# Designing a minibinder against an HPt domain

How can a small protein grip a surface where oily side chains sit among acids, bases and hydroxyls? It must cover the nonpolar parts while giving any buried polar group a partner to replace the water it loses. This is the problem posed by a mostly helical site on an HPt domain-containing protein from Saprospiraceae.

Target sequence: MEPSIDLTYIRRMAYMDDLLMVELLQNWVFDVNERIIFMEQAIQNNKSHHFFKIIHEIKTSFLIIGSGHGLKYCEFLMLNLSNGETLTHQDILKLKDIYTEIVQTIAIQKLNLKLI

Starting binder, 65 residues: MKDPKDFSIQEIIKSGSGGSDNAEKFLNGEISPEELMERFMKEKGLENVEELKEYLKKRREERKQ

All structures and binding outcomes here come from computation, and none has been measured. Each step changes the binder and compares the result with the incumbent, the best design so far.

## The N-terminal loop and first helix

What happens with Lys14→Pro + Arg59→Gln + Arg63→Asp? Predicted binding is much weaker. The binder loses Lys14's salt bridge to target Glu57 and Arg63's hydrogen bond to target Asn27, while position 59 has no steady contact either way. The pose shifts, perhaps also because proline disturbs the first helix.

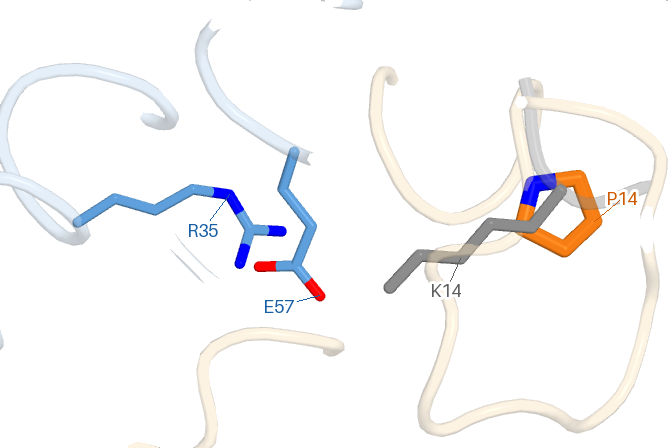
Lys14→Pro near target Arg35 and Glu57, with the old side chain gray, the new one orange and target residues blue. In every panel, a dashed line is a polar contact in that particular model; the text goes by what most predictions agree on, which may be fewer bonds.

What does Ile9→Val + Ile12→Ala do? The modelled interaction gets weaker. Ile9 lies against target Leu24, Asn27 and Trp28, with a backbone hydrogen bond to Asp31, but valine keeps only Leu24. Ala12 no longer reaches target Met13, and the pose moves. The smaller side chains probably leave this nonpolar surface underfilled.

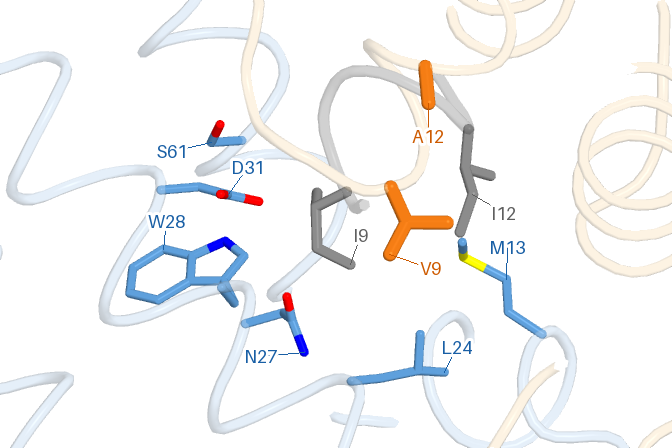
Ile9→Val + Ile12→Ala with target Met13, Leu24, Asn27 and Trp28.

How does Met1→Phe + Ile13→Asn fare? Predicted binding is weaker. Phe1 keeps target Phe38 and Gln41 but loses Ala42. Asn13 stays against target Thr60 yet gives up Ile64, plausibly because a polar amide is a poor partner for a hydrocarbon side chain.

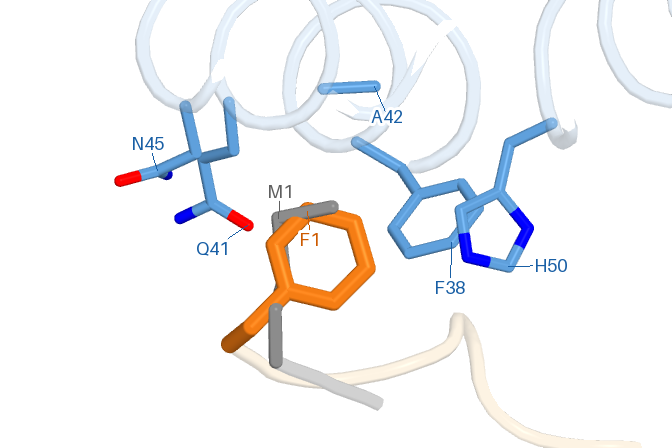
Met1→Phe beside target Phe38, Gln41 and Ala42.

What follows from Asp6→Asn + Lys64→Glu? The modelled interaction gets stronger, and this design becomes the incumbent. Asp6 forms a salt bridge with target Arg35 but also sits near the acidic Glu57. Neutral Asn6 hydrogen-bonds to that arginine, presumably without the repulsion. Glu64 meets target Phe30, where lysine had no steady contact. Either change, or both, could explain the gain.

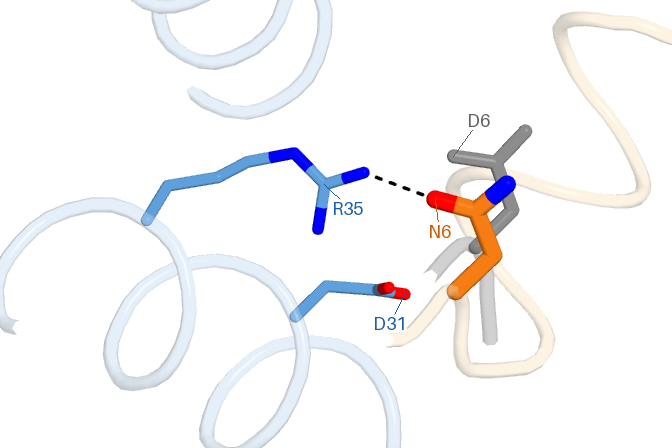
Asp6→Asn near target Asp31 and Arg35.

What comes of Met1→Ser + Pro4→Met + Gln10→Pro? Predicted binding is far weaker. None of the new residues holds a steady contact, so the binder's tip leaves the patch around target Phe38. Gln10 had hydrogen-bonded to target Asp31, Thr60, Ser61 and the backbone of Glu57. Proline has neither a side-chain amide nor a backbone NH to offer them.

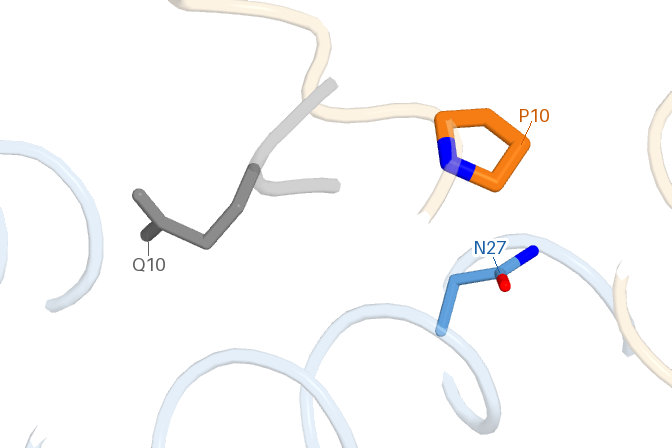
Gln10→Pro near target Asn27, with the old binder laid onto the new pose.

## The flanking helices and the loop

What is the effect of Glu24→Asp + Phe26→Asn + Arg60→Lys? The modelled interaction gets much weaker, and no reliable pose emerges. In the incumbent, Phe26 covers target Tyr9, Leu63 and Ile64, Arg60 forms a salt bridge with target Glu23, and Glu24 only grazes target His56. Putting asparagine against the nonpolar patch is a plausible cost, though the new contacts cannot be read.

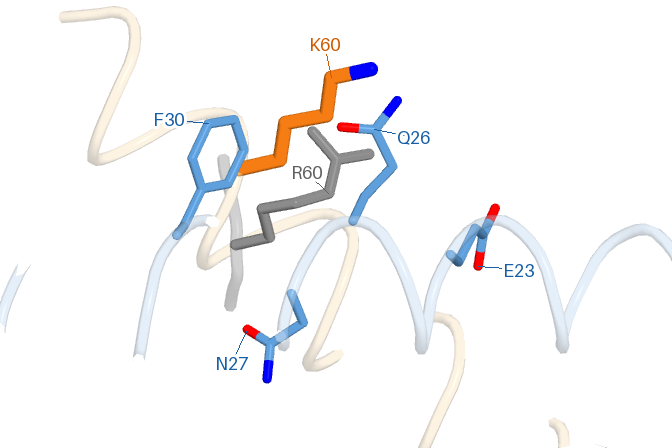
Arg60→Lys with target Glu23, Gln26, Asn27 and Phe30.

Where does Pro4→Ala + Glu64→Met lead? Predicted binding is weaker. Pro4 nestles among target Glu34, Arg35, Phe38 and Ile54, whereas alanine holds none of them, and the binder's Met1 comes away too. Met64 loses target Phe30. The proline ring may both fill space and hold the loop in shape.

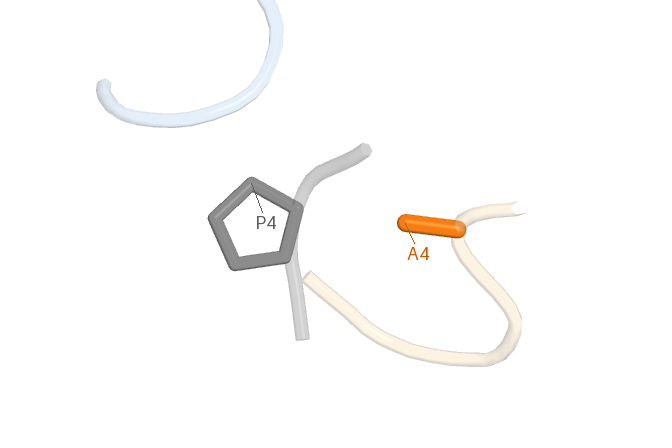
Pro4→Ala, with the old binder laid onto the new pose and no target residue close enough to draw.

## The polar centre of the site

What does Gln10→Glu + Ile13→Leu + Met37→Leu bring? The modelled interaction gets far weaker. Of glutamine's partners, Glu10 keeps only target Ser61. Its carboxylate lacks the amide's hydrogen-bond donor and is probably unwelcome near target Asp31 and Glu57. Leu13 also loses target Thr60 and Ile64, and Leu37 loses target Tyr15.

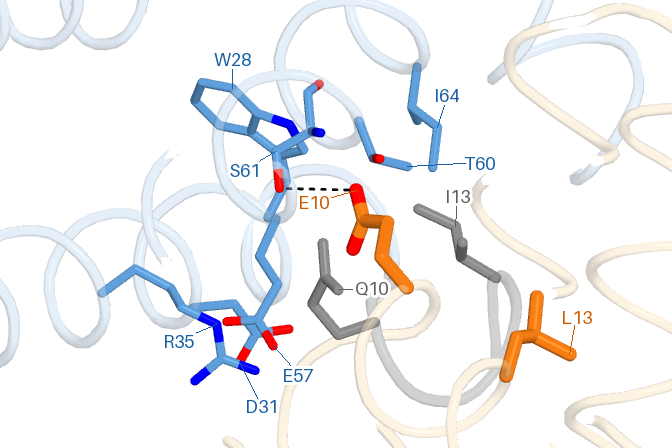
Gln10→Glu + Ile13→Leu among target Asp31, Glu57, Thr60, Ser61 and Ile64.

How does the design respond to Asp3→Gln + Gln10→His + Lys57→Asn? Predicted binding is much weaker. His10 retains hydrogen bonds to target Asp31 and Ser61 but loses those to Thr60 and the Glu57 backbone. A rigid ring may be unable to match glutamine's geometry. Gln3 makes fuller contact with target Phe38, while position 57 remains marginal.

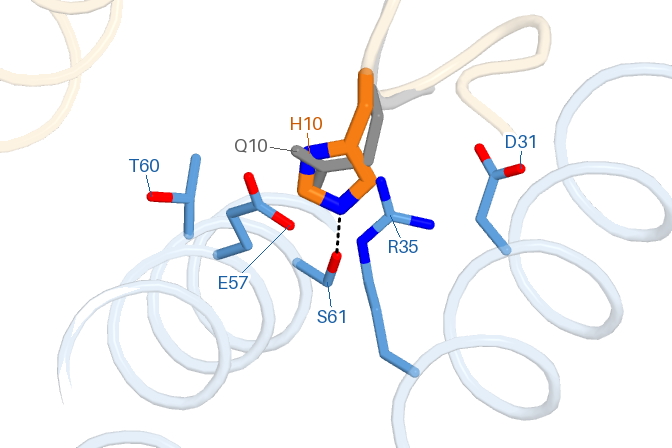
Gln10→His with target Asp31, Arg35, Glu57, Thr60 and Ser61.

What about Gln10→Glu + Met37→Leu + Arg60→Lys? Again the modelled interaction gets much weaker, this time without a trustworthy pose. The changes touch the binder's central hydrogen bonds, its contact with target Met13 and Tyr15, and its link to target Glu23. Each has appeared in an earlier weaker design, but none is isolated.

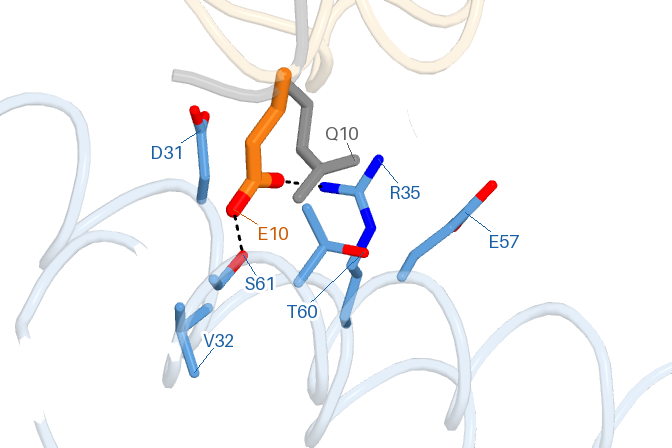
Gln10→Glu near target Asp31, Arg35, Glu57, Thr60 and Ser61.

What happens with Gln10→His + Lys57→Arg? Predicted binding is weaker. Here histidine keeps the hydrogen bond to the backbone of target Glu57 but still misses Thr60. Arg57, like lysine, only brushes target Glu23, so the incomplete network at position 10 is the likelier cause.

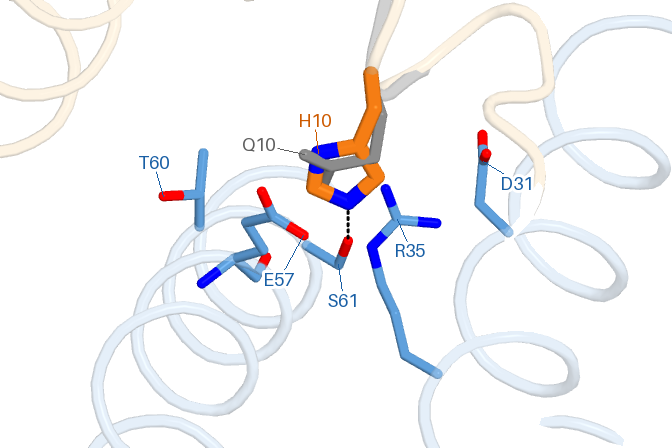
Gln10→His among target Asp31, Glu57, Thr60 and Ser61.

## The surface around the centre

How does Ser8→Gln + Val49→Leu + Lys57→Leu turn out? The modelled interaction gets weaker. Gln8 preserves serine's hydrogen bonding to target Asn27, and Leu57 remains peripheral. Leu49 keeps target Tyr15 but loses Asp17, and the binder's loop slips from target Glu34. These modest differences do not clearly explain the result.

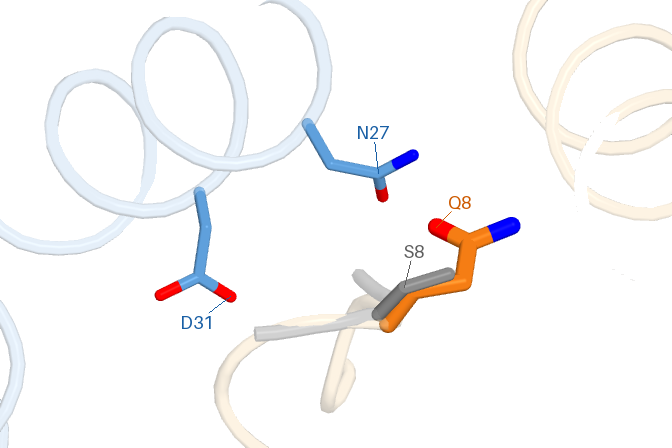
Ser8→Gln beside target Asn27 and Asp31.

What results from Glu34→Lys + Leu56→Ile? Predicted binding is weaker. Reversing the charge at binder position 34 removes its salt bridge to target Arg12. Ile56 keeps target Glu23 but loses Leu24, suggesting that branching nearer the backbone fits this spot less well.

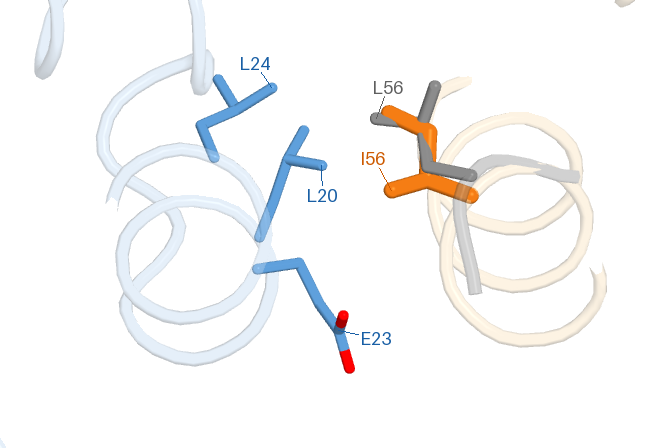
Leu56→Ile with target Leu20, Glu23 and Leu24.

And Phe7→Leu + Glu34→Lys? The modelled interaction gets far weaker. The salt bridge to target Arg12 is again lost. Phe7 spreads across target Asn27, Phe30, Asp31 and Glu34, while leucine lies against just Asn27 and Phe30, though its backbone still bonds to Asp31. The broad ring seems to cover this helix face better.

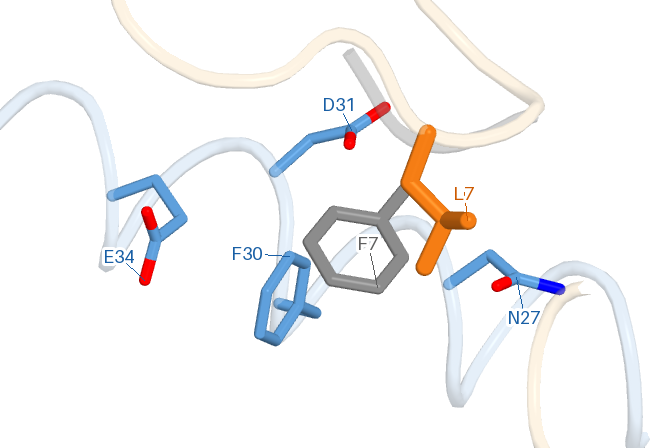
Phe7→Leu against target Asn27, Phe30, Asp31 and Glu34.

What does Ile13→Thr + Leu56→Asn + Arg60→Glu do? Predicted binding is much weaker. Thr13 loses target Ile64, and Asn56 gives up target Leu24 while hydrogen-bonding to Glu23. Glu60 puts a negative charge beside that same glutamate, probably turning attraction into repulsion.

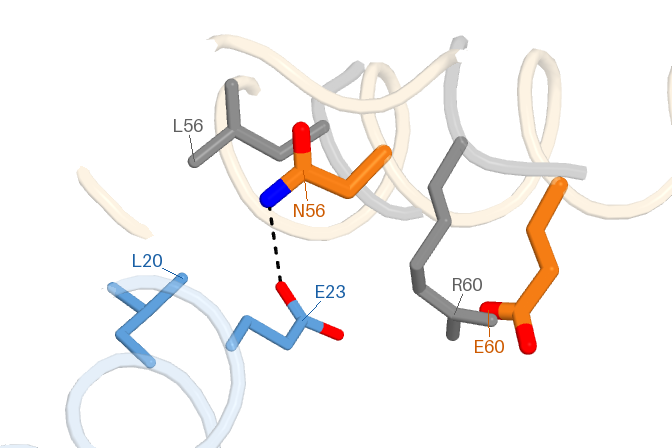
Arg60→Glu + Leu56→Asn near target Leu20 and Glu23, with the old binder laid onto the new pose.

How does Phe7→Ile + Glu38→Leu compare? The modelled interaction gets weaker. Ile7 only skims target Asn27, losing the ring's broad contact and the backbone hydrogen bond to Asp31. Leu38 gains a backbone hydrogen bond to target Tyr15, apparently too little to compensate.

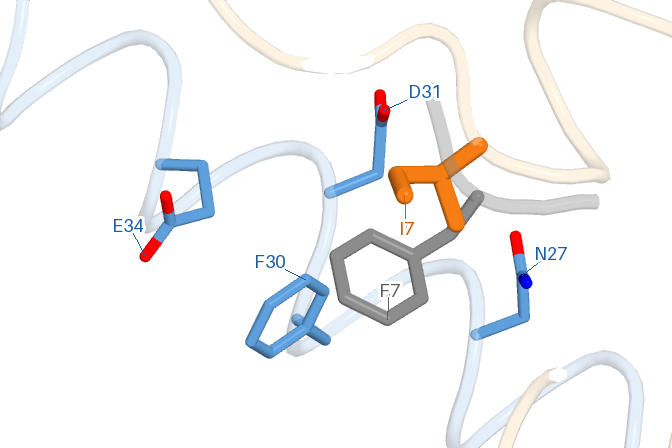
Phe7→Ile near target Asn27, Phe30, Asp31 and Glu34.

What follows from Lys53→Leu + Leu56→Gly? Predicted binding is far weaker, with no dependable pose to inspect. Leucine cannot reproduce Lys53's salt bridge to target Asp17. Glycine has no side chain to cover target Leu24 and may also loosen the binder's fourth helix.

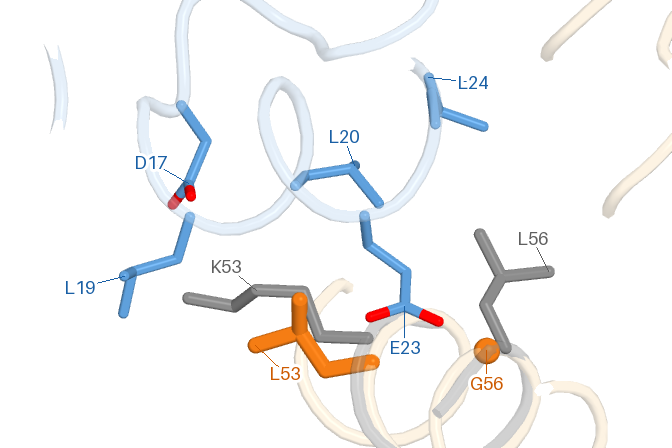
Lys53→Leu + Leu56→Gly near target Asp17, Leu19, Leu20, Glu23 and Leu24, with the variant laid onto the earlier design's pose.

What comes of Lys25→Glu + Phe26→Leu + Lys53→Arg? The modelled interaction gets stronger, making this the new incumbent. Leu26 keeps target Tyr9, Leu63 and Ile64 and adds Thr60, while the binder's Ile9 now reaches Ile64. Arg53 preserves the salt bridge to target Asp17 and the contacts with Leu19 and Leu20. Position 25 has no steady contact before or after. A closer nonpolar fit may be responsible, but no change is tested alone.

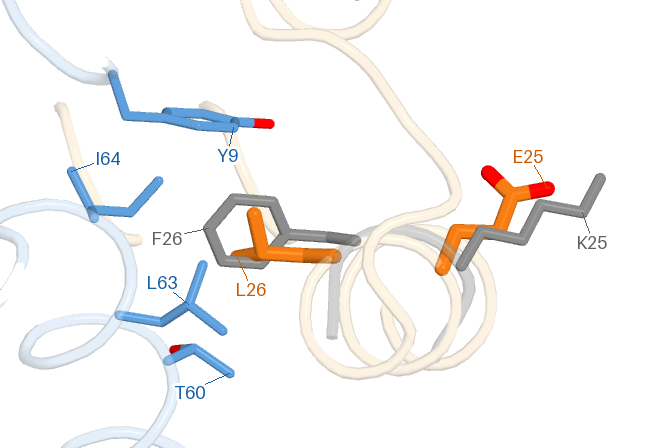
Phe26→Leu + Lys25→Glu with target Tyr9, Thr60, Leu63 and Ile64.

## The complete interface

The best design carries Asp6→Asn + Lys25→Glu + Phe26→Leu + Lys53→Arg + Lys64→Glu. Its predicted binding is far stronger than that of the starting design, and its interface is modelled with confidence.

Final sequence: MKDPKNFSIQEIIKSGSGGSDNAEELLNGEISPEELMERFMKEKGLENVEELREYLKKRREEREQ

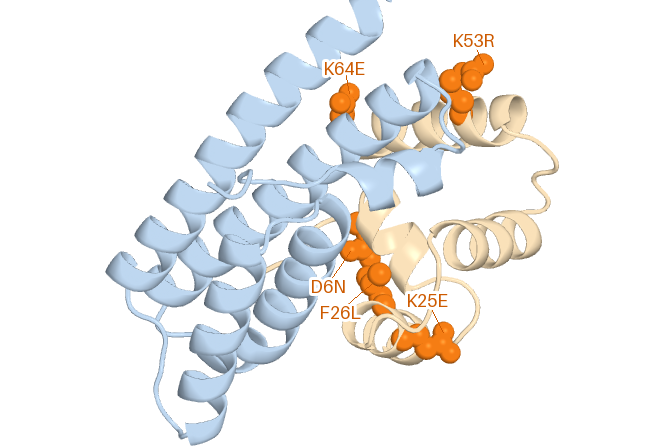
The final complex, with the target pale blue, the binder pale orange and side chains that differ from the start as orange spheres.

## What this target wants

Because changes came in groups, the preferences at single positions are inferences. At the centre, the predictions favor glutamine at binder position 10, whose neutral amide can both donate and accept hydrogen bonds near target Glu57, Thr60 and Ser61. They also favor asparagine at position 6, facing target Arg35.

Around that centre, they favor closely fitted nonpolar side chains. The binder's Met1 and Pro4 cover target Phe38, and Phe7 spans the face around target Phe30. Ile9 and Leu56 meet target Leu24, Ile13 meets target Thr60, and Leu26 sits against target Tyr9, Leu63 and Ile64. Ile12 and Met37 cover target Met13.

At the edges, they favor complementary charges: binder Glu34 for target Arg12, Arg53 for target Asp17, and Arg60 for target Glu23.

The predictions argue against reversing or removing those charges, shrinking the nonpolar anchors too far or making them polar, putting proline or glycine at helical contact positions, and replacing Gln10 with an acid or a ring.